# Reshaping a nanobody against an Spx/MgsR regulator

The surface covered by this nanobody is mostly helical, with hydrophobic side chains lying among charged and polar ones. It belongs to the target, an Spx/MgsR family transcriptional regulator from Bacillota.

Target sequence: MKALLIGYKSCSTCKKTEKFLEEKKIDYKFQDVKEEKPEKDQIKDLYEKSGLEIKKFFNTSGQIYRKLNLKDKLKDMTEDEKLDLLASDGMLLKRPILVYGDDVVVGRLNIEKYFEK

Starting nanobody: EVQLVESGGGLVQPGGSLRLSCAASGRTSNTVFMGWYRQAPGKGRELVAGILGTGLILGYADSVKGRFTISRDNAKNTLYLQMNSLRPEDTAVYYCAFIAYSDDESSDDLVEYWGQGTLVTVSS

Predicted starting complex, target first:
């Protein structure tokens, strides 16, 4: 079974996660959020399979999030509008995200815990 | 690099209308966000309305909902703000701003470009 790791190639946290998967011998494909921007349908699927609140999918430490003051704007947005926003620029998406079978895991530490069971 | 020139400001009576224009020149293909901001005397600068690079409208300030409409013309590389039913509290300097990735392709830094502003005065 082949995993999908969604991230940003220059992100240190994403690089550490790739190294972790390689050390664990997990077969995976990397999807770069700038070069292969996740579209709305993909993001919706990630969100629905994860069971997480949609806010967990926003890169709140990112420049776009801060410069657009999205913390305040998200309060007035519907779920569908939030998905549109996440699809507008891949750098808004929280990373790394692991897709493994039917499981979606967000964040390096959570991904490492996922494989430690 | 992007250069922005606003136009359309002026003196108008309460209830009147104005249309602001922001002509953009230079490289705009890397733009993430385009917006209208305003700054009233003695107040901080606030976002009035914005459009993402994808065309998605990023909402309106509560004080202008139903009265103002943001739009853009990609062929003319121009951002608009249609302001209807103007009130004295809409008096401000209105700024056009673009947020874009830097021209350095090895960087993911964002750069802010601002126009000089155009004054809107709503007074009888």
């Amino acid at each position: 079974m082949k995993a999908l790791l969604i991230g940003y190639k220059s992100c240190s946290t994403c690089k550490k996660t790739e190294k972790f998967l390689e050390e664990k011998k997990i077969d995976y494909k990397f999807q770069d959020v700038k070069e292969e921007k996740p579209e709305k349908d993909q993001i919706k699927d990630l969100y629905e399979k994860s069971g997480l609140e949609i806010k967990k999918f926003f890169n709140t430490s990112g420049q776009i999030y801060r410069k657009l003051n999205l913390k305040d704007k998200l309060k007035d947005m519907t779920e569908d509008e939030k998905l549109d926003l996440l699809a507008s620029d891949g750098m808004l998406l929280k990373r790394p995200i692991l897709v493994y079978g039917d499981d979606v895991v967000v964040g390096r530490l959570n991904i490492e815990k996922y494989f430690e069971k | 690099e992007v250069q922005l020139v606003e136009s359309g400001g002026g003196l108008v009576q309460p209830g009147g209308s104005l249309r602001l224009s922001c002509a953009a020149s230079g490289r705009t293909s890397n733009t993430v966000f385009m917006g209208w901001y305003r700054q009233a005397p003695g107040k901080g600068r606030e976002l009035v309305a914005g459009i993402l690079g994808t065309g998605l409208i990023l909402g309106y300030a509560d004080s202008v909902k139903g009265r103002f409409t943001i739009s853009r013309d990609n062929a003319k590389n121009t951002l608009y703000l249609q302001m209807n039913s103007l009130r004295p509290e809409d008096t401000a300097v209105y700024y056009c701003a673009f947020i874009a990735y830097s021209d350095d392709e090895s960087s993911d830094d964002l750069v802010e470009y601002w126009g000089q502003g155009t004054l809107v005065t709503v007074s009888s």

Numbering runs sequentially along each chain, without an antibody scheme. The nanobody's CDR1 lay against the target's Ile64 and Leu68, CDR2 spanned Leu68 to Ser88, and CDR3 reached Gln63, Lys67, Asp89 and Met91.

Nothing was measured in a lab: the structures were predicted, and each effect was judged from the modelled interface. Every design was built on and compared with the best so far, called the reference. All changes were in the nanobody.

## L52S/L56Y

In CDR2, Leu52 grazed the target's Leu68, Leu85 and Ser88, while Leu56 rested on Asp84 and Leu85. With serine and tyrosine there, the design was expected to be a much weaker binder. No reliable pose emerged. Serine may have left a hydrophobic patch uncovered, but its effect could not be separated from tyrosine's.

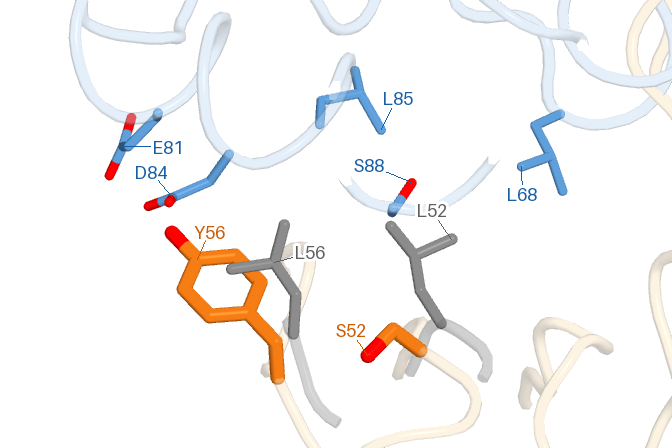
L52S/L56Y overlaid on the reference pose near Leu68, Asp84, Leu85 and Ser88, with old side chains gray, new ones orange and target residues blue. In every panel, a dashed line is a polar contact in that particular model; the text goes by what most predictions agree on, which may be fewer bonds.

## L52M/L110V

Methionine replaced the loosely touching Leu52. Valine replaced Leu110 in CDR3, which lay against the target's Gln63, Ile64 and Lys67 and made a backbone hydrogen bond to Gln63. The pair was expected to give a stronger binder and became the reference. Met52 settled against Leu85 and Ser88, perhaps because its flexible chain reached further. Val110 kept the same neighbors but lost the hydrogen bond.

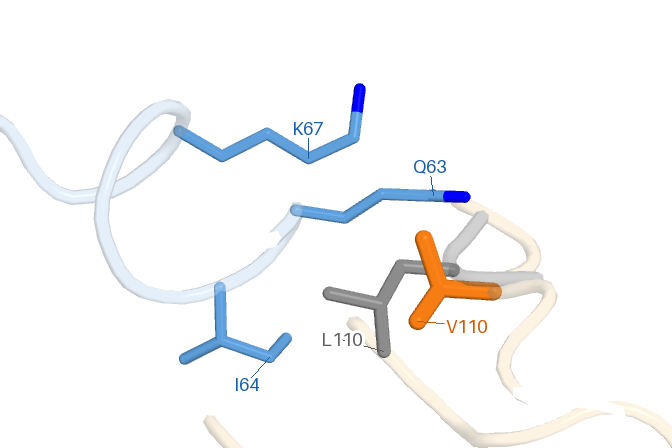
L110V beside the target's Gln63, Ile64 and Lys67.

## F33Y/T54S/L56F/I99L

Phe33 in CDR1 contacted the target's Leu68, Thr54 met Ser88, and Leu56 met Asp84 and Leu85. Ile99 in CDR3 skimmed Ile64, Lys67 and Leu68. Although each change was fairly conservative, the prediction was for a much weaker binder. With no dependable pose, the cause remained unclear.

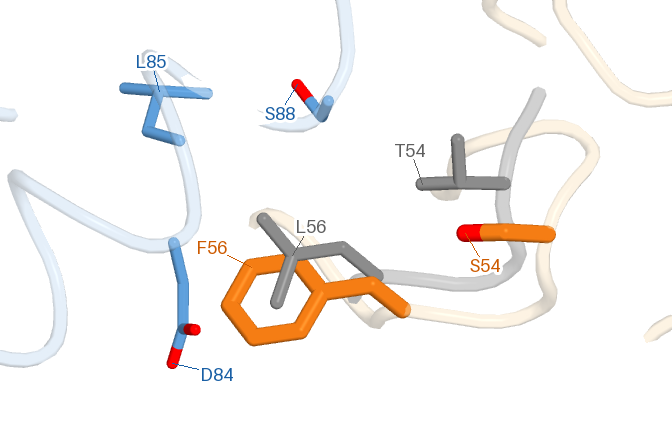
L56F and T54S overlaid on the reference pose near Asp84, Leu85 and Ser88.

## D109H

Asp109 in CDR3 only brushed the target's Gln63. Histidine was expected to leave binding about the same, so the reference stayed. His109 was just as peripheral, which probably explains why removing the charge mattered little.

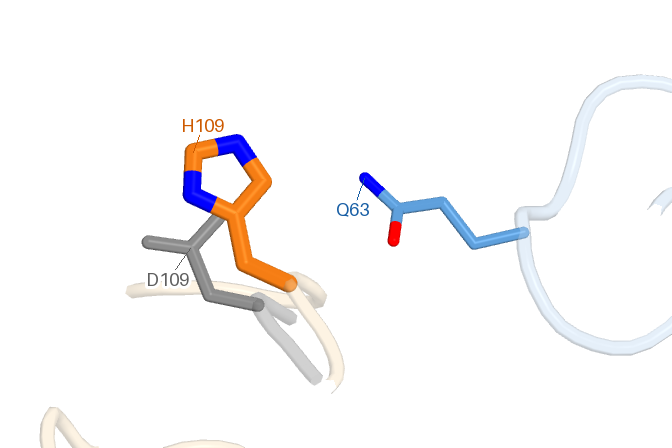
D109H beside the target's Gln63.

## F33L/Y101K

Phe33 covered the target's Leu68, and Tyr101 in CDR3 lay against Ile64, Asp89 and Met91, hydrogen-bonding to Asp89. A much weaker binder was expected from replacing both rings. The complex could not be placed with confidence. Lysine might in principle pair with Asp89, but it lacks a ring's broad packing face.

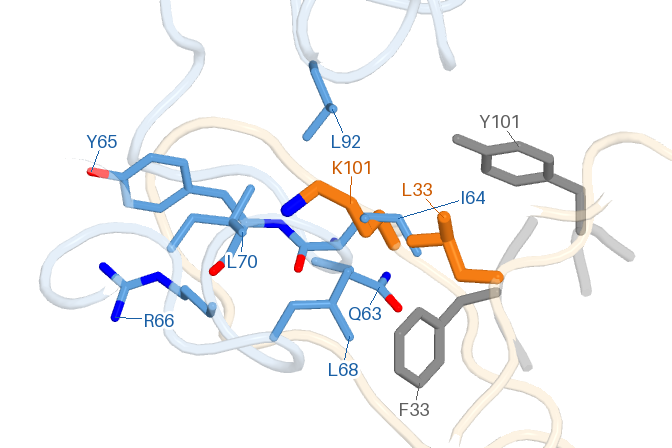
Y101K and F33L overlaid on the reference pose near Ile64, Tyr65, Leu68 and Leu92.

## I99L/V110E

Ile99 lightly touched the target's Ile64, Lys67 and Leu68, while Val110 sat against Gln63, Ile64 and Lys67. This design was expected to be a far weaker binder, and its pose was uncertain. One possible cost was pressing a glutamate charge against hydrophobic Ile64, even with Lys67 nearby.

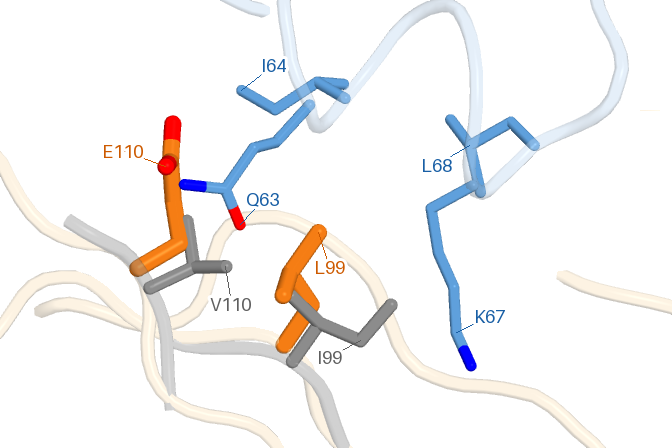
V110E and I99L near the target's Gln63, Ile64, Lys67 and Leu68.

## L56V/L58V

Leu56 contacted the target's Asp84 and Leu85, and Leu58, also in CDR2, nestled among Leu68, Leu70, Lys73 and Leu85. Shortening both was expected to make a much weaker binder. No convincing pose was found, possibly because the valines fell short of the target's leucines.

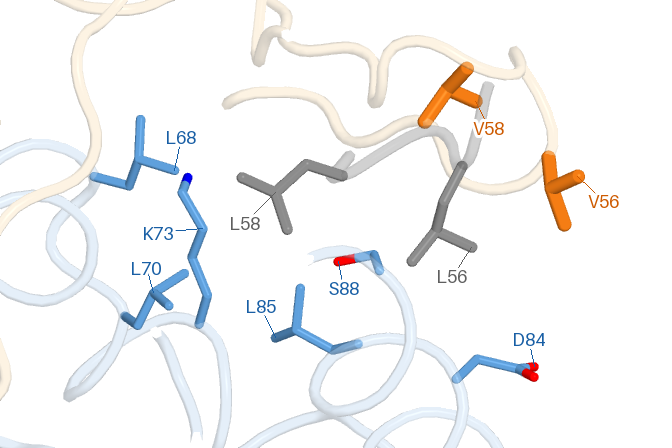
L58V and L56V overlaid on the reference pose near Leu68, Leu70, Lys73 and Leu85.

## V110L

Val110, against the target's Gln63, Ile64 and Lys67, reverted to leucine. The design was expected to be an equally good binder, or nearly so, and the reference stayed. Leu110 touched the same residues. Since this design differed from the start only by L52M, methionine probably supplied the earlier gain.

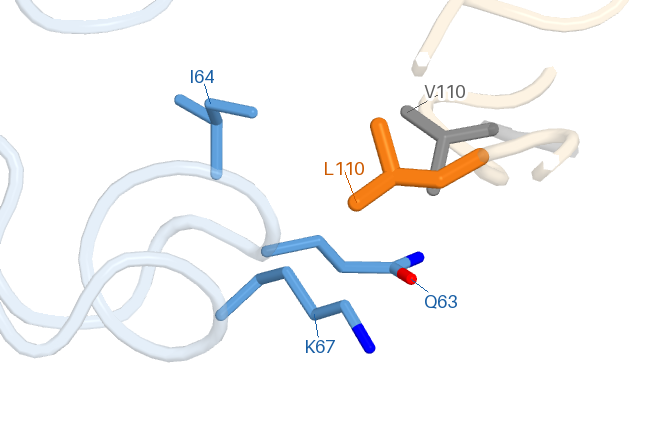
V110L beside the target's Gln63, Ile64 and Lys67.

## L58I

Leu58, among the target's Leu68, Leu70, Lys73 and Leu85, became its isomer isoleucine. That alone was expected to yield a much weaker binder, and no trustworthy pose remained. Size and hydrophobicity were essentially unchanged, so shape probably mattered: isoleucine branches closer to the backbone.

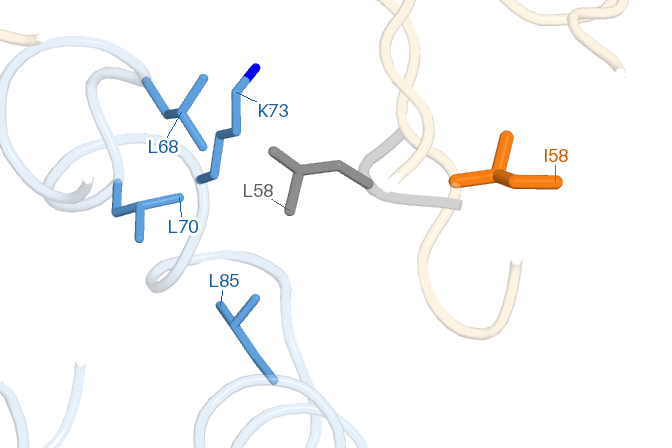
L58I overlaid on the reference pose near Leu68, Leu70, Lys73 and Leu85.

## T54E/E105W/S106V/D108N

Thr54 touched the target's Ser88. In CDR3, Glu105 sat near the like-charged Glu35, Ser106 made a backbone hydrogen bond to Ser10, and Asp108 contacted Met91. The combination was expected to be a much weaker binder. No credible pose was available to show why, although Glu54 could have brought negative charge close to Asp84 and Asp89.

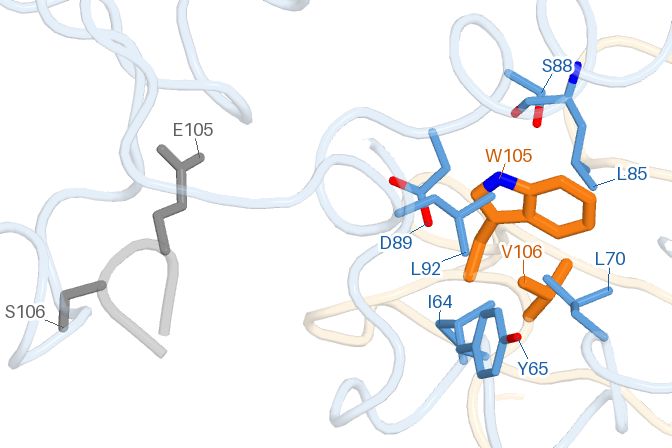
E105W and S106V overlaid on the reference pose near Ile64, Tyr65, Leu85 and Asp89.

## Y101K/D108L

Tyr101 and Asp108 both contacted the target's Met91, with the tyrosine also meeting Ile64 and bonding to Asp89. Lysine and leucine were predicted to make a far weaker binder, without a settled pose. Both designs containing Y101K had now fared badly, casting suspicion on it, though neither isolated it.

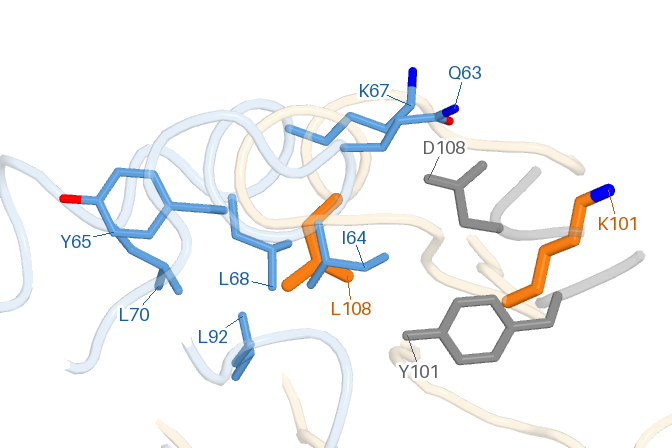
D108L and Y101K overlaid on the reference pose near Gln63, Ile64, Tyr65 and Leu68.

## L58Y/I99N/S106N/D109I

Leu58 occupied its hydrophobic niche by the target's Leu68 and Leu70, Ile99 skimmed the Ile64 helix, Ser106 bonded to Ser10, and Asp109 brushed Gln63. The expectation for this design was a much weaker binder. Its pose shifted. Tyr58 hydrogen-bonded to Lys73 and the Leu68 backbone but no longer packed against Leu70 or Leu85, while Asn106 had no stable contact. The new bonds apparently did not compensate for the lost fit.

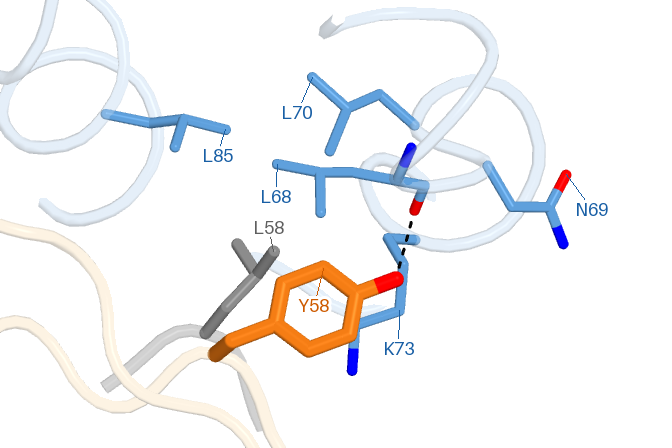
L58Y near the target's Leu68, Leu70, Lys73 and Leu85.

## I99V/Y101F

Ile99 lay loosely by the target's Ile64, Lys67 and Leu68, and Tyr101 hydrogen-bonded to Asp89. Trimming a methyl from one and the hydroxyl from the other was expected to give a much weaker binder. The pose was unresolved. Phenylalanine cannot make that side-chain bond, a plausible cost, though valine may have contributed.

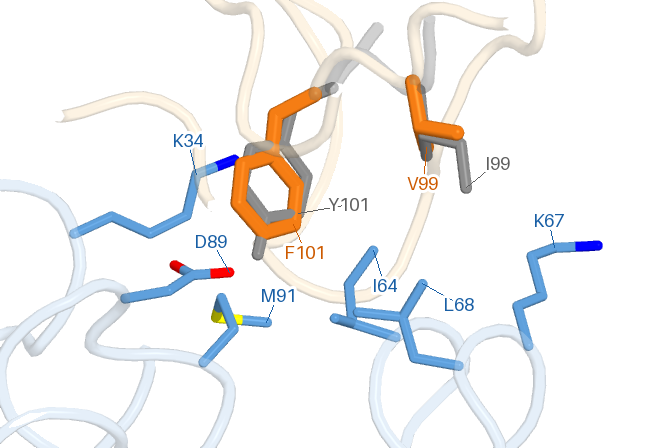
Y101F and I99V overlaid on the reference pose near Ile64, Lys67, Asp89 and Met91.

## V32N/Y101W/D108N/V110H

Val32 in CDR1, Tyr101 and Val110 all touched the target's Ile64, and Asp108 touched Met91. The resulting design was expected to be a much weaker binder and had no reliable placement. More polar neighbors may have suited Ile64 poorly, and tryptophan lacked the hydroxyl that bonded to Asp89.

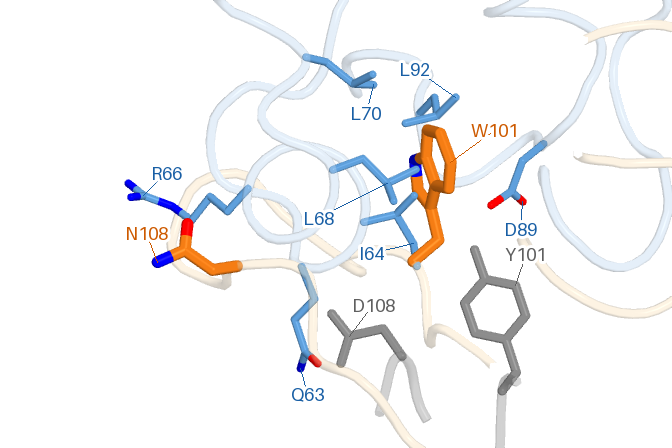
Y101W and D108N overlaid on the reference pose near Gln63, Ile64, Asp89 and Leu92.

## M52H/L58V/Y101F/D108N

Met52 and Leu58 shared the target's Leu85, while Tyr101 and Asp108 shared Met91. Changing all four led to a design expected to be a far weaker binder. It adopted a different pose, in which His52 bonded to Asp89, Asn108 bonded to Gln63, and Phe101 met Ile64, Tyr65 and Met91. Val58 hardly reached Leu70 and Lys73, again suggesting that this niche needed leucine's fit.

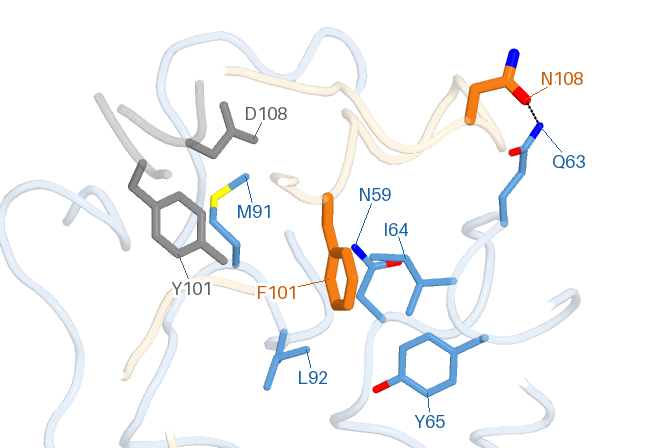
Y101F and D108N near Gln63, Ile64, Tyr65 and Met91, with the earlier nanobody overlaid on the new pose.

## L56F

Leu56, resting on the target's Asp84 and Leu85, became phenylalanine. This design was expected to be a stronger binder and became the reference. The ring kept those contacts and extended to Met77 and Glu81, probably covering more surface. The poor result of F33Y/T54S/L56F/I99L therefore likely arose from the other changes or the combination.

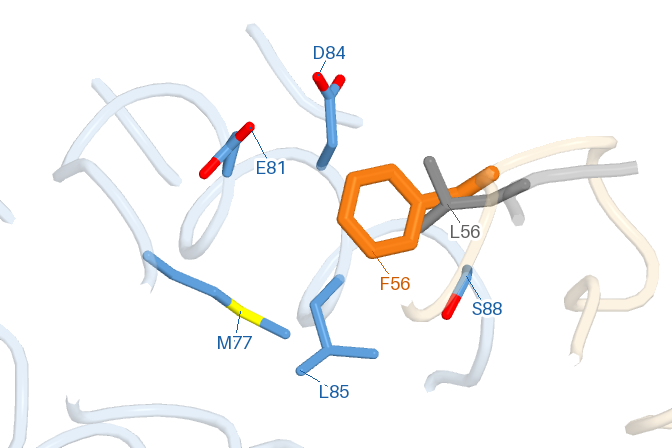
L56F beside the target's Met77, Glu81, Asp84 and Leu85.

## F56M/Y101S

Phe56 spanned the target's Met77, Glu81, Asp84 and Leu85, and Tyr101 contacted Ile64, Asp89 and Met91. Methionine and serine were expected to produce a much weaker binder. Met56 lost Met77, and Ser101 gave up all of tyrosine's contacts, only grazing Lys34. Serine's hydroxyl was presumably too close to the backbone to reach Asp89.

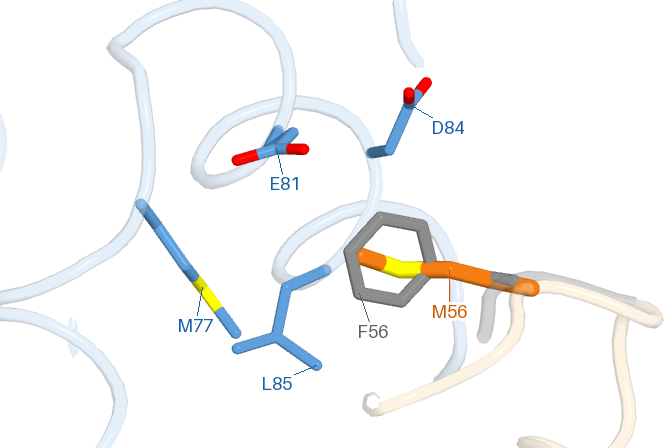
F56M beside the target's Met77, Glu81, Asp84 and Leu85.

## N30R/I99L/S106N/E112R

Asn30 in CDR1 had no lasting target contact. In CDR3, Ile99 grazed Ile64 and Leu68, Ser106 grazed Ser10, and Glu112 formed a salt bridge with Lys67. Together the changes were expected to give a stronger binder, which became the reference.

Leu99 packed against Lys67 and Leu68, and Arg112 traded the salt bridge for a hydrogen bond to the Lys67 backbone. Either could have helped, but neither was isolated, and I99L had also appeared in two poor designs. Arg30 sat near the like-charged Lys34 and Asn106 made no lasting contact, so neither offered an evident benefit.

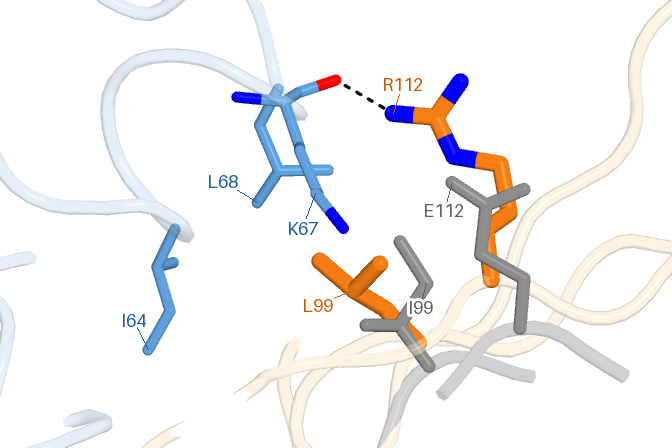
I99L and E112R near the target's Ile64, Lys67 and Leu68.

## What this target wants

The best design carried N30R/L52M/L56F/I99L/S106N/L110V/E112R. It had a confidently modelled interface and was expected to be a much stronger binder than the start.

Final nanobody: EVQLVESGGGLVQPGGSLRLSCAASGRTSRTVFMGWYRQAPGKGRELVAGIMGTGFILGYADSVKGRFTISRDNAKNTLYLQMNSLRPEDTAVYYCAFLAYSDDENSDDVVRYWGQGTLVTVSS

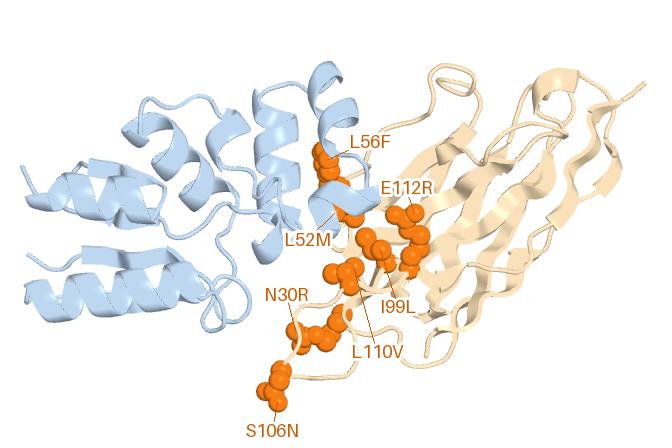
The final complex, with the target pale blue, the nanobody pale orange and side chains that differ from the start as orange spheres.

The predictions favored close hydrophobic packing from CDR2: flexible Met52 against the target's Leu68, Leu85 and Ser88, aromatic Phe56 reaching Met77, and Leu58 beside Leu70, Lys73 and Leu85. Val32 and Phe33 covered Ile64 and Leu68. In CDR3, they favored Tyr101, with its ring against Met91 and its hydroxyl bonded to Asp89. Leu99 and Arg112 fitted around Lys67 as part of a group. Position 110 accepted valine or leucine, and position 109 aspartate or histidine.

The predictions argued most directly against reshaping Leu58, where even isoleucine fared badly. They also disfavored replacing Tyr101 or Phe33 and putting polar side chains at 32, 52 or 110, although those changes always came with others.